# Mutational analysis of a minibinder against a Nitrososphaera stress family protein

The target is a putative universal stress family protein from Nitrososphaera, possibly a single domain of it. Its binding site combines a largely nonpolar loop and helix face with neighboring loops and strands that carry charged residues. The binder is an 84-residue miniprotein.

Target sequence: MAKPILVPHDGTEMSDRALDKAIEFARVLKSEIIIVHIVDSRFVPPSATLGLISEKTTLENAKTQLIRILKTGAEIMLKDRIQKAREGGVSARFLLGVGSPAEEIVSIANAEKAEMIIIGSRQLKATKMITLGSIARRVSETASCPVMIIR

Starting binder sequence: MKFFDILAIDASKDPENPDYVIVKVTYFFEEAGKDVTAIYKWDKNDPNAPPEEATYENAEDFLDEDEIEYLEQVALSKLRVLQQ

A model of the two together, with the target as the first chain:
């Protein structure tokens, strides 16, 4: 049974380029694609830090609503990309997580025994330069399977 | 590492440029002790490309690459929900 190819995706054009390359490889290897998005919770205040003096529902509701909006937006994006992969002739599914993106991506790759991770680089708006983003850099430093970075 | 208290996320069509959507993310900016707004402008037909414009109301010098990416993803998630 062929090992899956893991494609982290944030809905950007660079991630779409990574998915396109992964579709090409999955056809040849006869692999399933797993498209992964991690809602970044690093910047959301911890409930215990902010909610201890407020058992009021409004503050906790606002933070819960933010995570819900991020997850809903990600699901919409992921469903579109699953369809794109299937139209490309490959089997695909998605996984949606919440946490520290690079750590969760590597954890999923290990759990799924991925053949490789194919991940997009970052395009800076102001200069339109392509750089290795912090998530791709950390994934490449910590993954135990091959990592391909698409420029 | 900063925590962002997101207070509001607002999206509207640009009345002078109907191919664009303006998304505003308002958050509490602790360094200034006040609310600030990140303002993004996307081509509504190409939301996967970087936004055409992004401004941060003088907070830009205090934001690193990961924080900018996070705020952008907050805005983009709102845009995706609204385009359903």
């Amino acid at each position: 049974m062929a090992k899956p190819i893991l494609v982290p995706h944030d809905g950007t054009e660079m991630s779409d380029r990574a998915l396109d390359k992964a579709i090409e490889f999955a056809r040849v290897l006869k692999s399933e694609i797993i498209i992964v998005h991690i809602v970044d919770s690093r910047f959301v205040p911890p409930s215990a830090t902010l909610g201890l003096i407020s058992e009021k529902t409004t503050l906790e509701n606002a933070k819960t609503q933010l995570i819900r909006i991020l997850k809903t937006g990600a699901e919409i994006m992921l469903k579109d990309r699953i369809q794109k992969a299937r139209e490309g002739g490959v089997s695909a599914r998605f996984l949606l997580g919440v946490g520290s993106p690079a750590e969760e991506i590597v954890s999923i790759a290990n759990a799924e025994k991925a053949e490789m991770i194919i991940i997009g680089s970052r395009q800076l708006k102001a200069t339109k330069m392509i750089t290795l983003g912090s998530i791709a850099r950390r994934v490449s430093e910590t993954a135990s399977c091959p990592v391909m970075i698409i420029r | 590492m900063k925590f962002f208290d997101i207070l509001a996320i607002d999206a509207s069509k640009d009345p002078e440029n109907p191919d664009y959507v303006i998304v505003k993310v308002t958050y509490f900016f602790e360094e200034a002790g006040k609310d600030v707004t990140a303002i993004y402008k996307w081509d509504k037909n190409d939301p996967n490309a970087p936004p055409e414009e992004a401004t941060y109301e003088n907070a830009e010098d205090f934001l690193d690459e990961d924080e900018i990416e996070y705020l952008e993803q907050v805005a983009l998630s709102k845009l995706r929900v609204l385009q359903q």

All structures and binding effects described here, however plausible, are computed predictions and not measurements. Each variant is made from, and compared with, the working design, meaning the best one so far. Mutations always refer to the binder.

## 1. K2P and R80K

The main finding for K2P with R80K is a large predicted weakening of the interaction. In the starting design, loop residue Lys2 grazes target Arg42 and Phe43. Arg80, on the binder helix, hydrogen-bonds to the backbone of target Asp10 and Gly11 and rests against Gly73 and Met77. The variant has no reliable pose, so the loss cannot be traced to either mutation. Both are discarded.

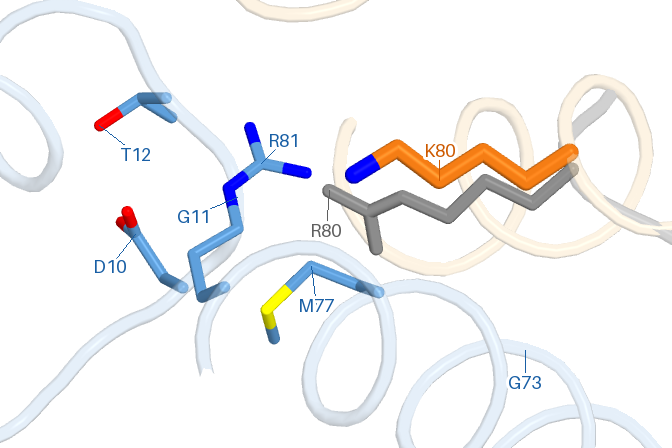
R80K overlaid on the earlier pose near target Asp10, Gly11 and Met77, with the old side chain gray, the new one orange and target residues blue. Dashes in these pictures mark polar contacts in a single prediction; some don't hold up in repeat predictions, and the text doesn't count them.

## 2. S77V and Q84D

With S77V and Q84D, the binder is predicted to bind far less tightly. Helix residue Ser77 lies against target Ile69 and Leu70, and the terminal Gln84 against target Ile76. A branched valine might crowd the helix contact, and aspartate brings charge to a nonpolar neighbor, but the variant's placement is too uncertain to check either idea. Neither mutation is kept.

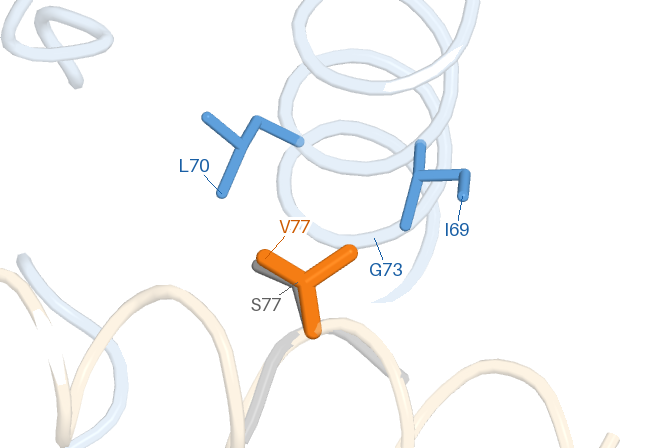
S77V overlaid on the earlier pose, with target Ile69, Leu70 and Gly73.

## 3. Y70L

Y70L renders the binder less potent in the prediction. Tyr70 projects from the binder helix onto target Phe43, and with leucine no dependable pose emerges. Leucine is hydrophobic but lacks a flat ring, which suggests that hydrophobicity alone is insufficient here. Tyr70 stays.

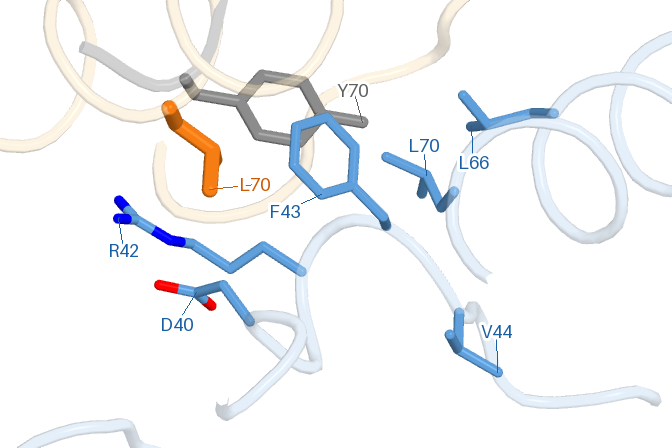
Y70L with target Phe43, Val44, Leu66 and Leu70.

## 4. E53Q and Y70R

As a result of E53Q and Y70R, much of the predicted affinity is lost. Glu53, on a binder strand, only brushes target Lys125, whereas Tyr70 meets target Phe43. The new arrangement cannot be modelled with confidence. Replacing the ring with a charged chain is a plausible cause, although neutralizing Glu53 may contribute. The pair is dropped.

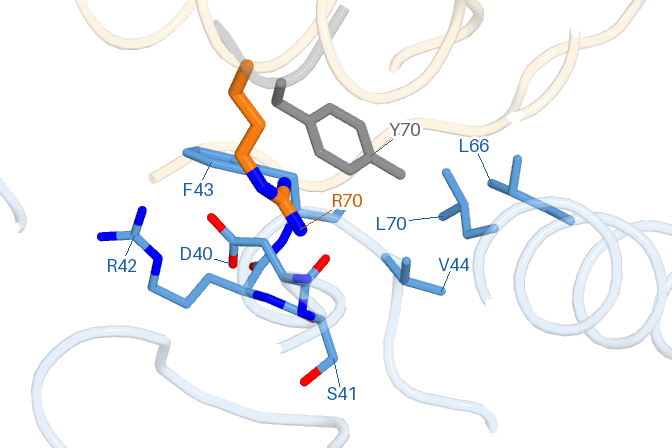
Y70R overlaid on the earlier pose, with target Asp40, Arg42, Phe43 and Val44.

## 5. M1G and L76Y

The M1G and L76Y variant, built from the working design, is predicted to be much the weaker binder. Met1 lies against target Arg42 and Phe43, and helix residue Leu76 makes marginal contact with target Asp10. Glycine removes a contacting side chain and tyrosine adds bulk, but without a trustworthy pose their effects remain unresolved. The starting design is retained.

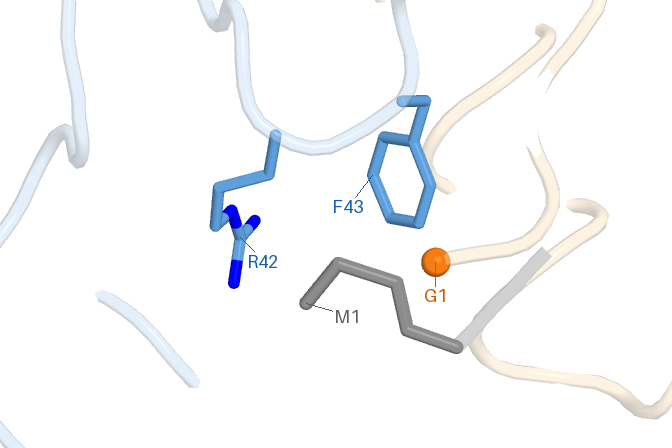
M1G overlaid on the earlier pose, with target Arg42 and Phe43.

## 6. Y70F

The next mutation is Y70F. It is predicted to help binding. Where tyrosine contacts only target Phe43, phenylalanine also reaches Asp40 and Val44. Removing the hydroxyl probably lets the ring settle into these largely nonpolar surroundings while preserving the aromatic shape that leucine and arginine lack. Elsewhere, binder Arg80 comes close to the like-charged target Arg81. This variant becomes the working design.

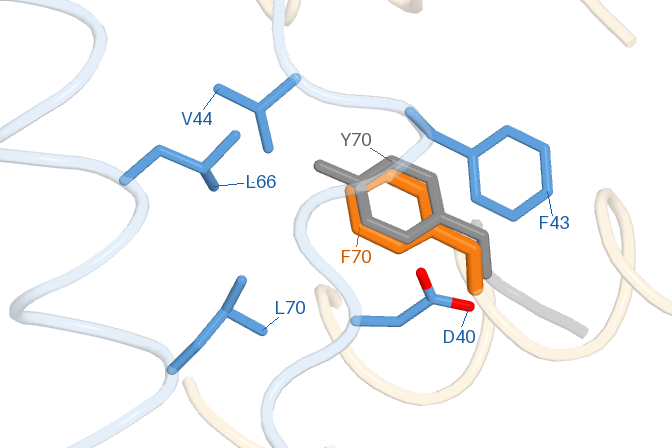
Y70F with target Asp40, Phe43 and Val44.

## 7. D66T and R80M

The key result for D66T with R80M is a much weaker predicted interaction. Helix residue Asp66 forms a salt bridge with target Arg42 and a hydrogen bond with Ser134; threonine keeps only its contact with Phe43. Met80 lies against target Ile76 and Met77, giving up the arginine's bond to the Gly11 backbone and its contact with Gly73.

The variant also relieves like-charge approaches between binder Arg80 and target Arg81, and between binder Glu69 and target Asp10. The lost polar bonds probably outweigh that relief, though neither mutation is isolated. Both are rejected.

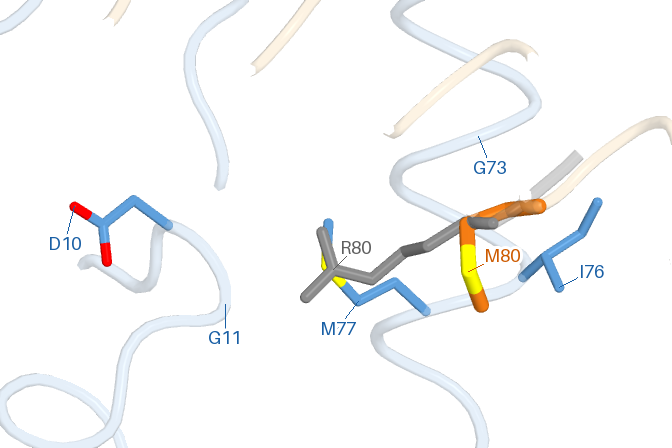
R80M with target Gly11, Gly73, Ile76 and Met77.

## 8. F4I and N48S

With F4I and N48S, the binder is expected to bind far more tightly. Loop residue Ile4 preserves both the side-chain contact and the backbone hydrogen bond that Phe4 makes with target Phe43. In another loop, Asn48 hydrogen-bonds to target Arg81, whereas Ser48 sits against Thr12 and bonds backbone to backbone with Glu13, as Asn48 did in the starting design.

Binder Asp5 and Val74 also pick up contacts with target Pro45 and Leu70, respectively, and binder Glu52 bonds through its backbone to target Lys125. The smaller side chains may let the surfaces seat more closely, but the credit cannot be divided. Both mutations are carried forward.

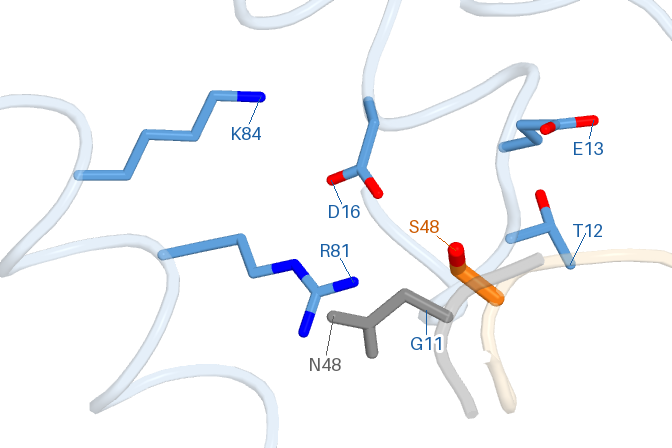
N48S with target Thr12, Glu13, Asp16 and Arg81.

## 9. P51E

P51E renders the binder far less potent, according to the model. Loop residue Pro51 only skims target Lys125, and glutamate finds no stable partner despite that nearby positive charge. The bonds from binder Glu52 to target Lys125 and from binder Arg80 to target Gly11 disappear, as does a like-charge approach between binder Asp46 and target Glu13. So large an effect suggests that proline's rigidity shapes the loop. Pro51 is retained.

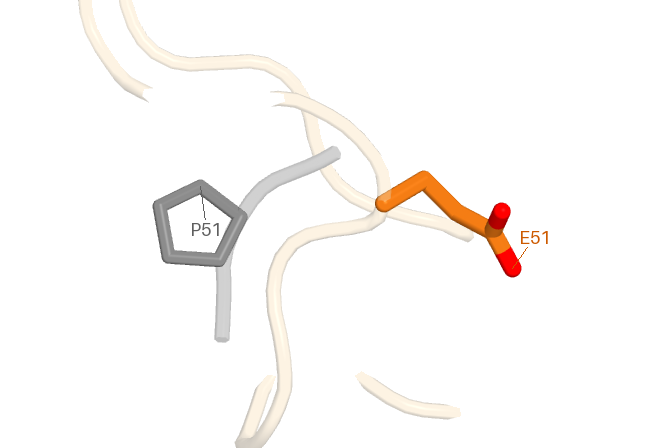
P51E with the old binder overlaid on the new pose and no target residue close enough to be drawn.

## 10. R80V and V81I

As a result of R80V and V81I, predicted affinity is gained. Val80 gives up the bond to target Gly11, avoids the repulsion from Arg81, and nestles against Gly73, Ile76 and Met77. Ile81 extends the valine's contact with target Thr72 to Ile69, Gly73 and Ile76.

Binder Leu76 now meets target Met77 and binder Glu69 meets target Arg122, while binder Glu52 loses its bond to Lys125. Fuller nonpolar coverage of the target helix likely explains the gain. The pair enters the working design.

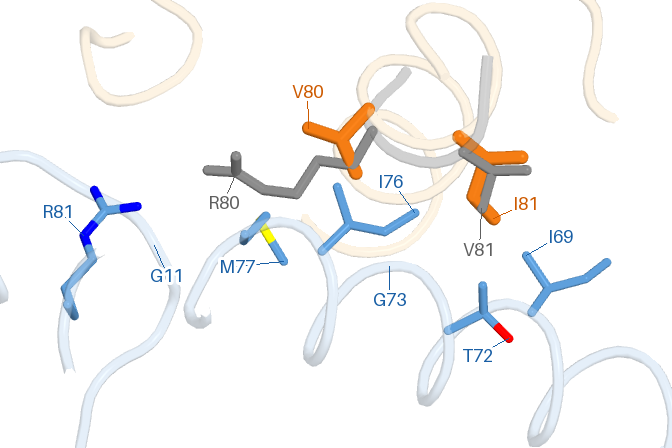
R80V and V81I with target Ile69, Thr72, Gly73, Ile76 and Met77.

## 11. E52V and V80R

Built from the updated working design, the E52V and V80R variant is predicted to be neither stronger nor weaker. Strand position 52 has no persistent target contact with either residue. Arg80 covers the same target residues as valine and bonds to the backbone of target Asp10, but binder Leu76 loses target Met77 and binder Ile81 loses target Gly73.

These changes may cancel. The tie also hints that Ile81 matters more than Val80 in the preceding gain, although E52V clouds the comparison. The working design is unchanged.

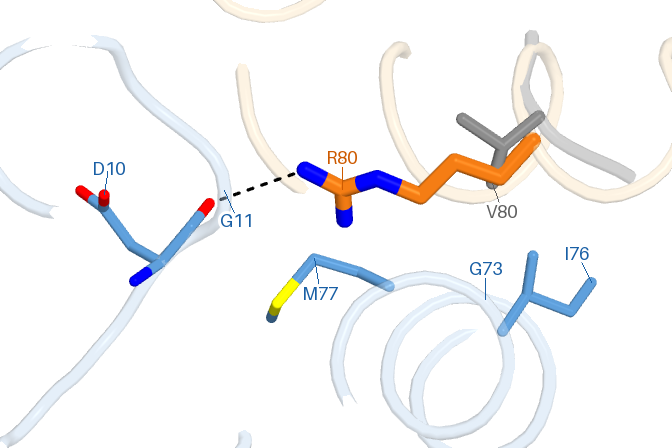
V80R with target Asp10, Gly73, Ile76 and Met77.

## 12. F3Y and F70L

The next pair is F3Y and F70L. It is predicted to hurt binding severely. Loop residue Phe3 spans target Phe43, Val44, Pro45 and Pro46, but tyrosine touches only Pro46. Binder Leu70 keeps target Phe43 and loses Val44. Binder Ile4 and Glu67 also lose hold of Phe43, including the Ile4 backbone bond, and a new salt bridge from binder Glu65 to target Arg137 does not compensate.

An added hydroxyl and a missing ring probably both disturb the fit around this nonpolar loop. Both phenylalanines stay.

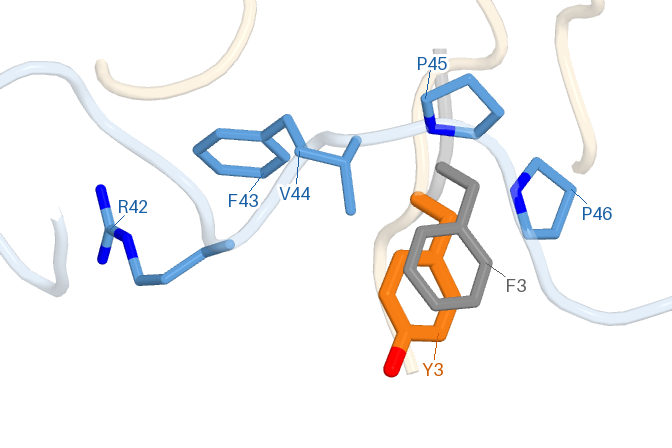
F3Y with target Phe43, Val44, Pro45 and Pro46.

## 13. A8T and I68T

The point to note about A8T with I68T is that the predicted interaction is essentially unchanged. Strand position 8 stays clear of the target as either residue. Helix residue Ile68 has no lasting contact, and threonine merely grazes target Arg122. A salt bridge appears between binder Asp66 and target Arg138 without evident benefit. Both positions seem peripheral, and neither mutation is adopted.

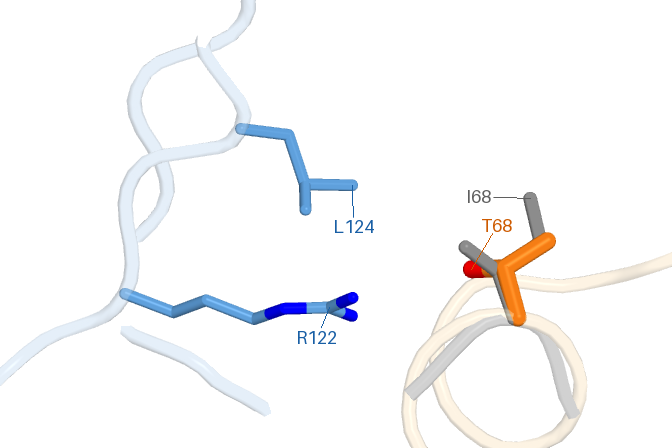
I68T with target Arg122 and Leu124.

## 14. E67Q

With E67Q, the binder is predicted to bind about as tightly as before. Glutamate and glutamine at this helix position both lean against target Phe43. The contact therefore seems to depend on their shared shape rather than on charge. Glu67 remains.

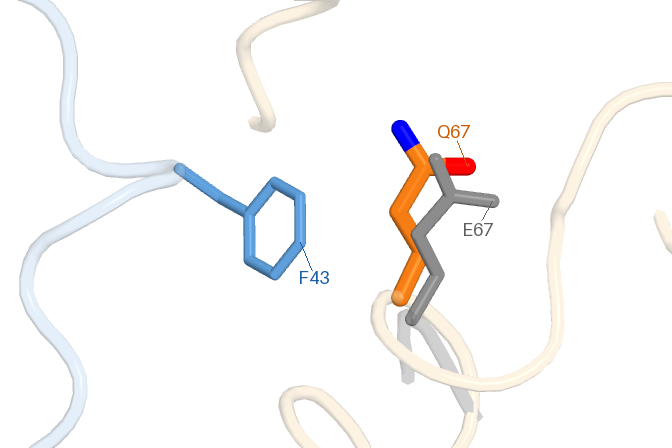
E67Q with target Phe43.

## 15. F3W and E65R

F3W and E65R together render the binder less potent in the model. Trp3 retains the phenylalanine's contacts from target Phe43 through Pro46. Helix residue Glu65 hydrogen-bonds to the backbone of target Ser134, whereas arginine loses that bond and only brushes Arg122 and Thr131. Reversing the charge beside a target arginine is the likelier cause, though a cost from the larger ring cannot be excluded. Neither is kept.

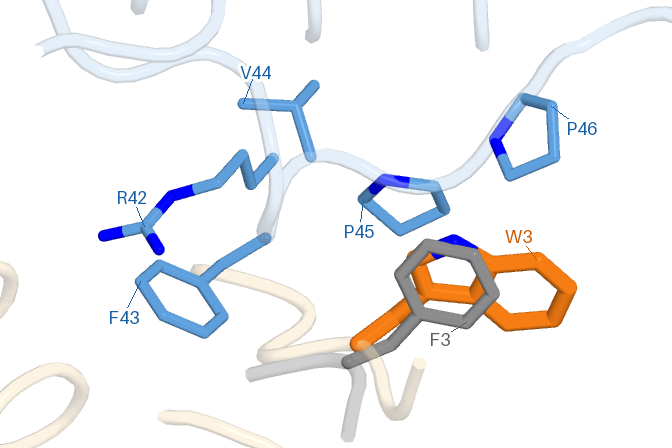
F3W with target Phe43, Val44, Pro45 and Pro46.

## 16. E52R

As a result of E52R, predicted affinity is neither gained nor lost. Neither side chain engages the target steadily, consistent with the tolerance of the earlier variant carrying valine here. The salt bridge from binder Asp66 to target Arg138 reappears, again without apparent advantage. Glu52 is retained.

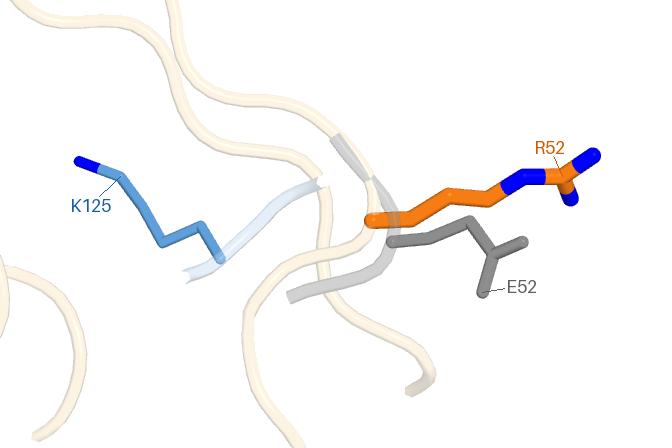
E52R with target Lys125.

## Final design and requirements of the target

The best design overall is variant 10, which carries F4I, N48S, Y70F, R80V and V81I. It is predicted to bind far better than the starting design, with a confidently modelled interface.

Final binder sequence: MKFIDILAIDASKDPENPDYVIVKVTYFFEEAGKDVTAIYKWDKNDPSAPPEEATYENAEDFLDEDEIEFLEQVALSKLVILQQ

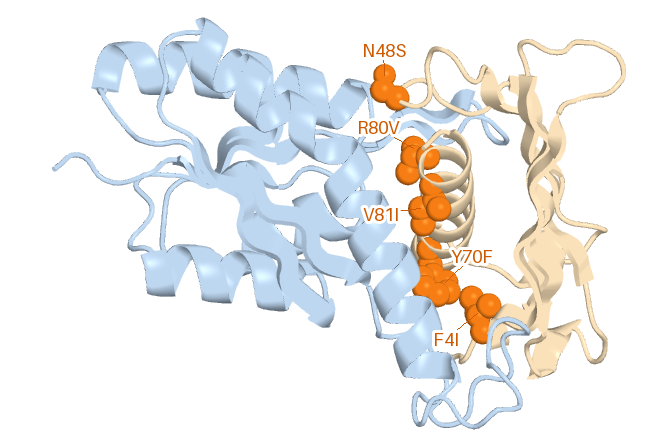
The final complex, with the target pale blue, the binder pale orange and side chains that differ from the start as orange spheres.

The predictions favor nonpolar rings around the target loop from Phe43 to Pro46, supplied by binder Phe3 and Phe70 and supported by the Ile4 backbone bond. Position 70 has the clearest evidence, with phenylalanine ahead of tyrosine and tyrosine ahead of leucine. Along the target helix from Ile69 to Met77, the favored design presents a small Ser77, a hydrophobic Ile81, and valine at position 80, where arginine also appears acceptable.

Around these patches, the predictions favor acidic binder residues: Asp66 for target Arg42 and Ser134, Glu65 for the Ser134 backbone, and Glu69 for Arg122, although the last is never varied. They also favor a compact Ser48 beside target Thr12 and Glu13, and a rigid Pro51. Binder positions 8, 52, 67 and 68 tolerate the substitutions tried.

The predictions argue against removing the ring at position 70 or replacing Pro51 with glutamate. On the less direct evidence of paired mutations, they also disfavor a hydroxyl on the ring at position 3 and loss of the negative charge at position 65 or 66.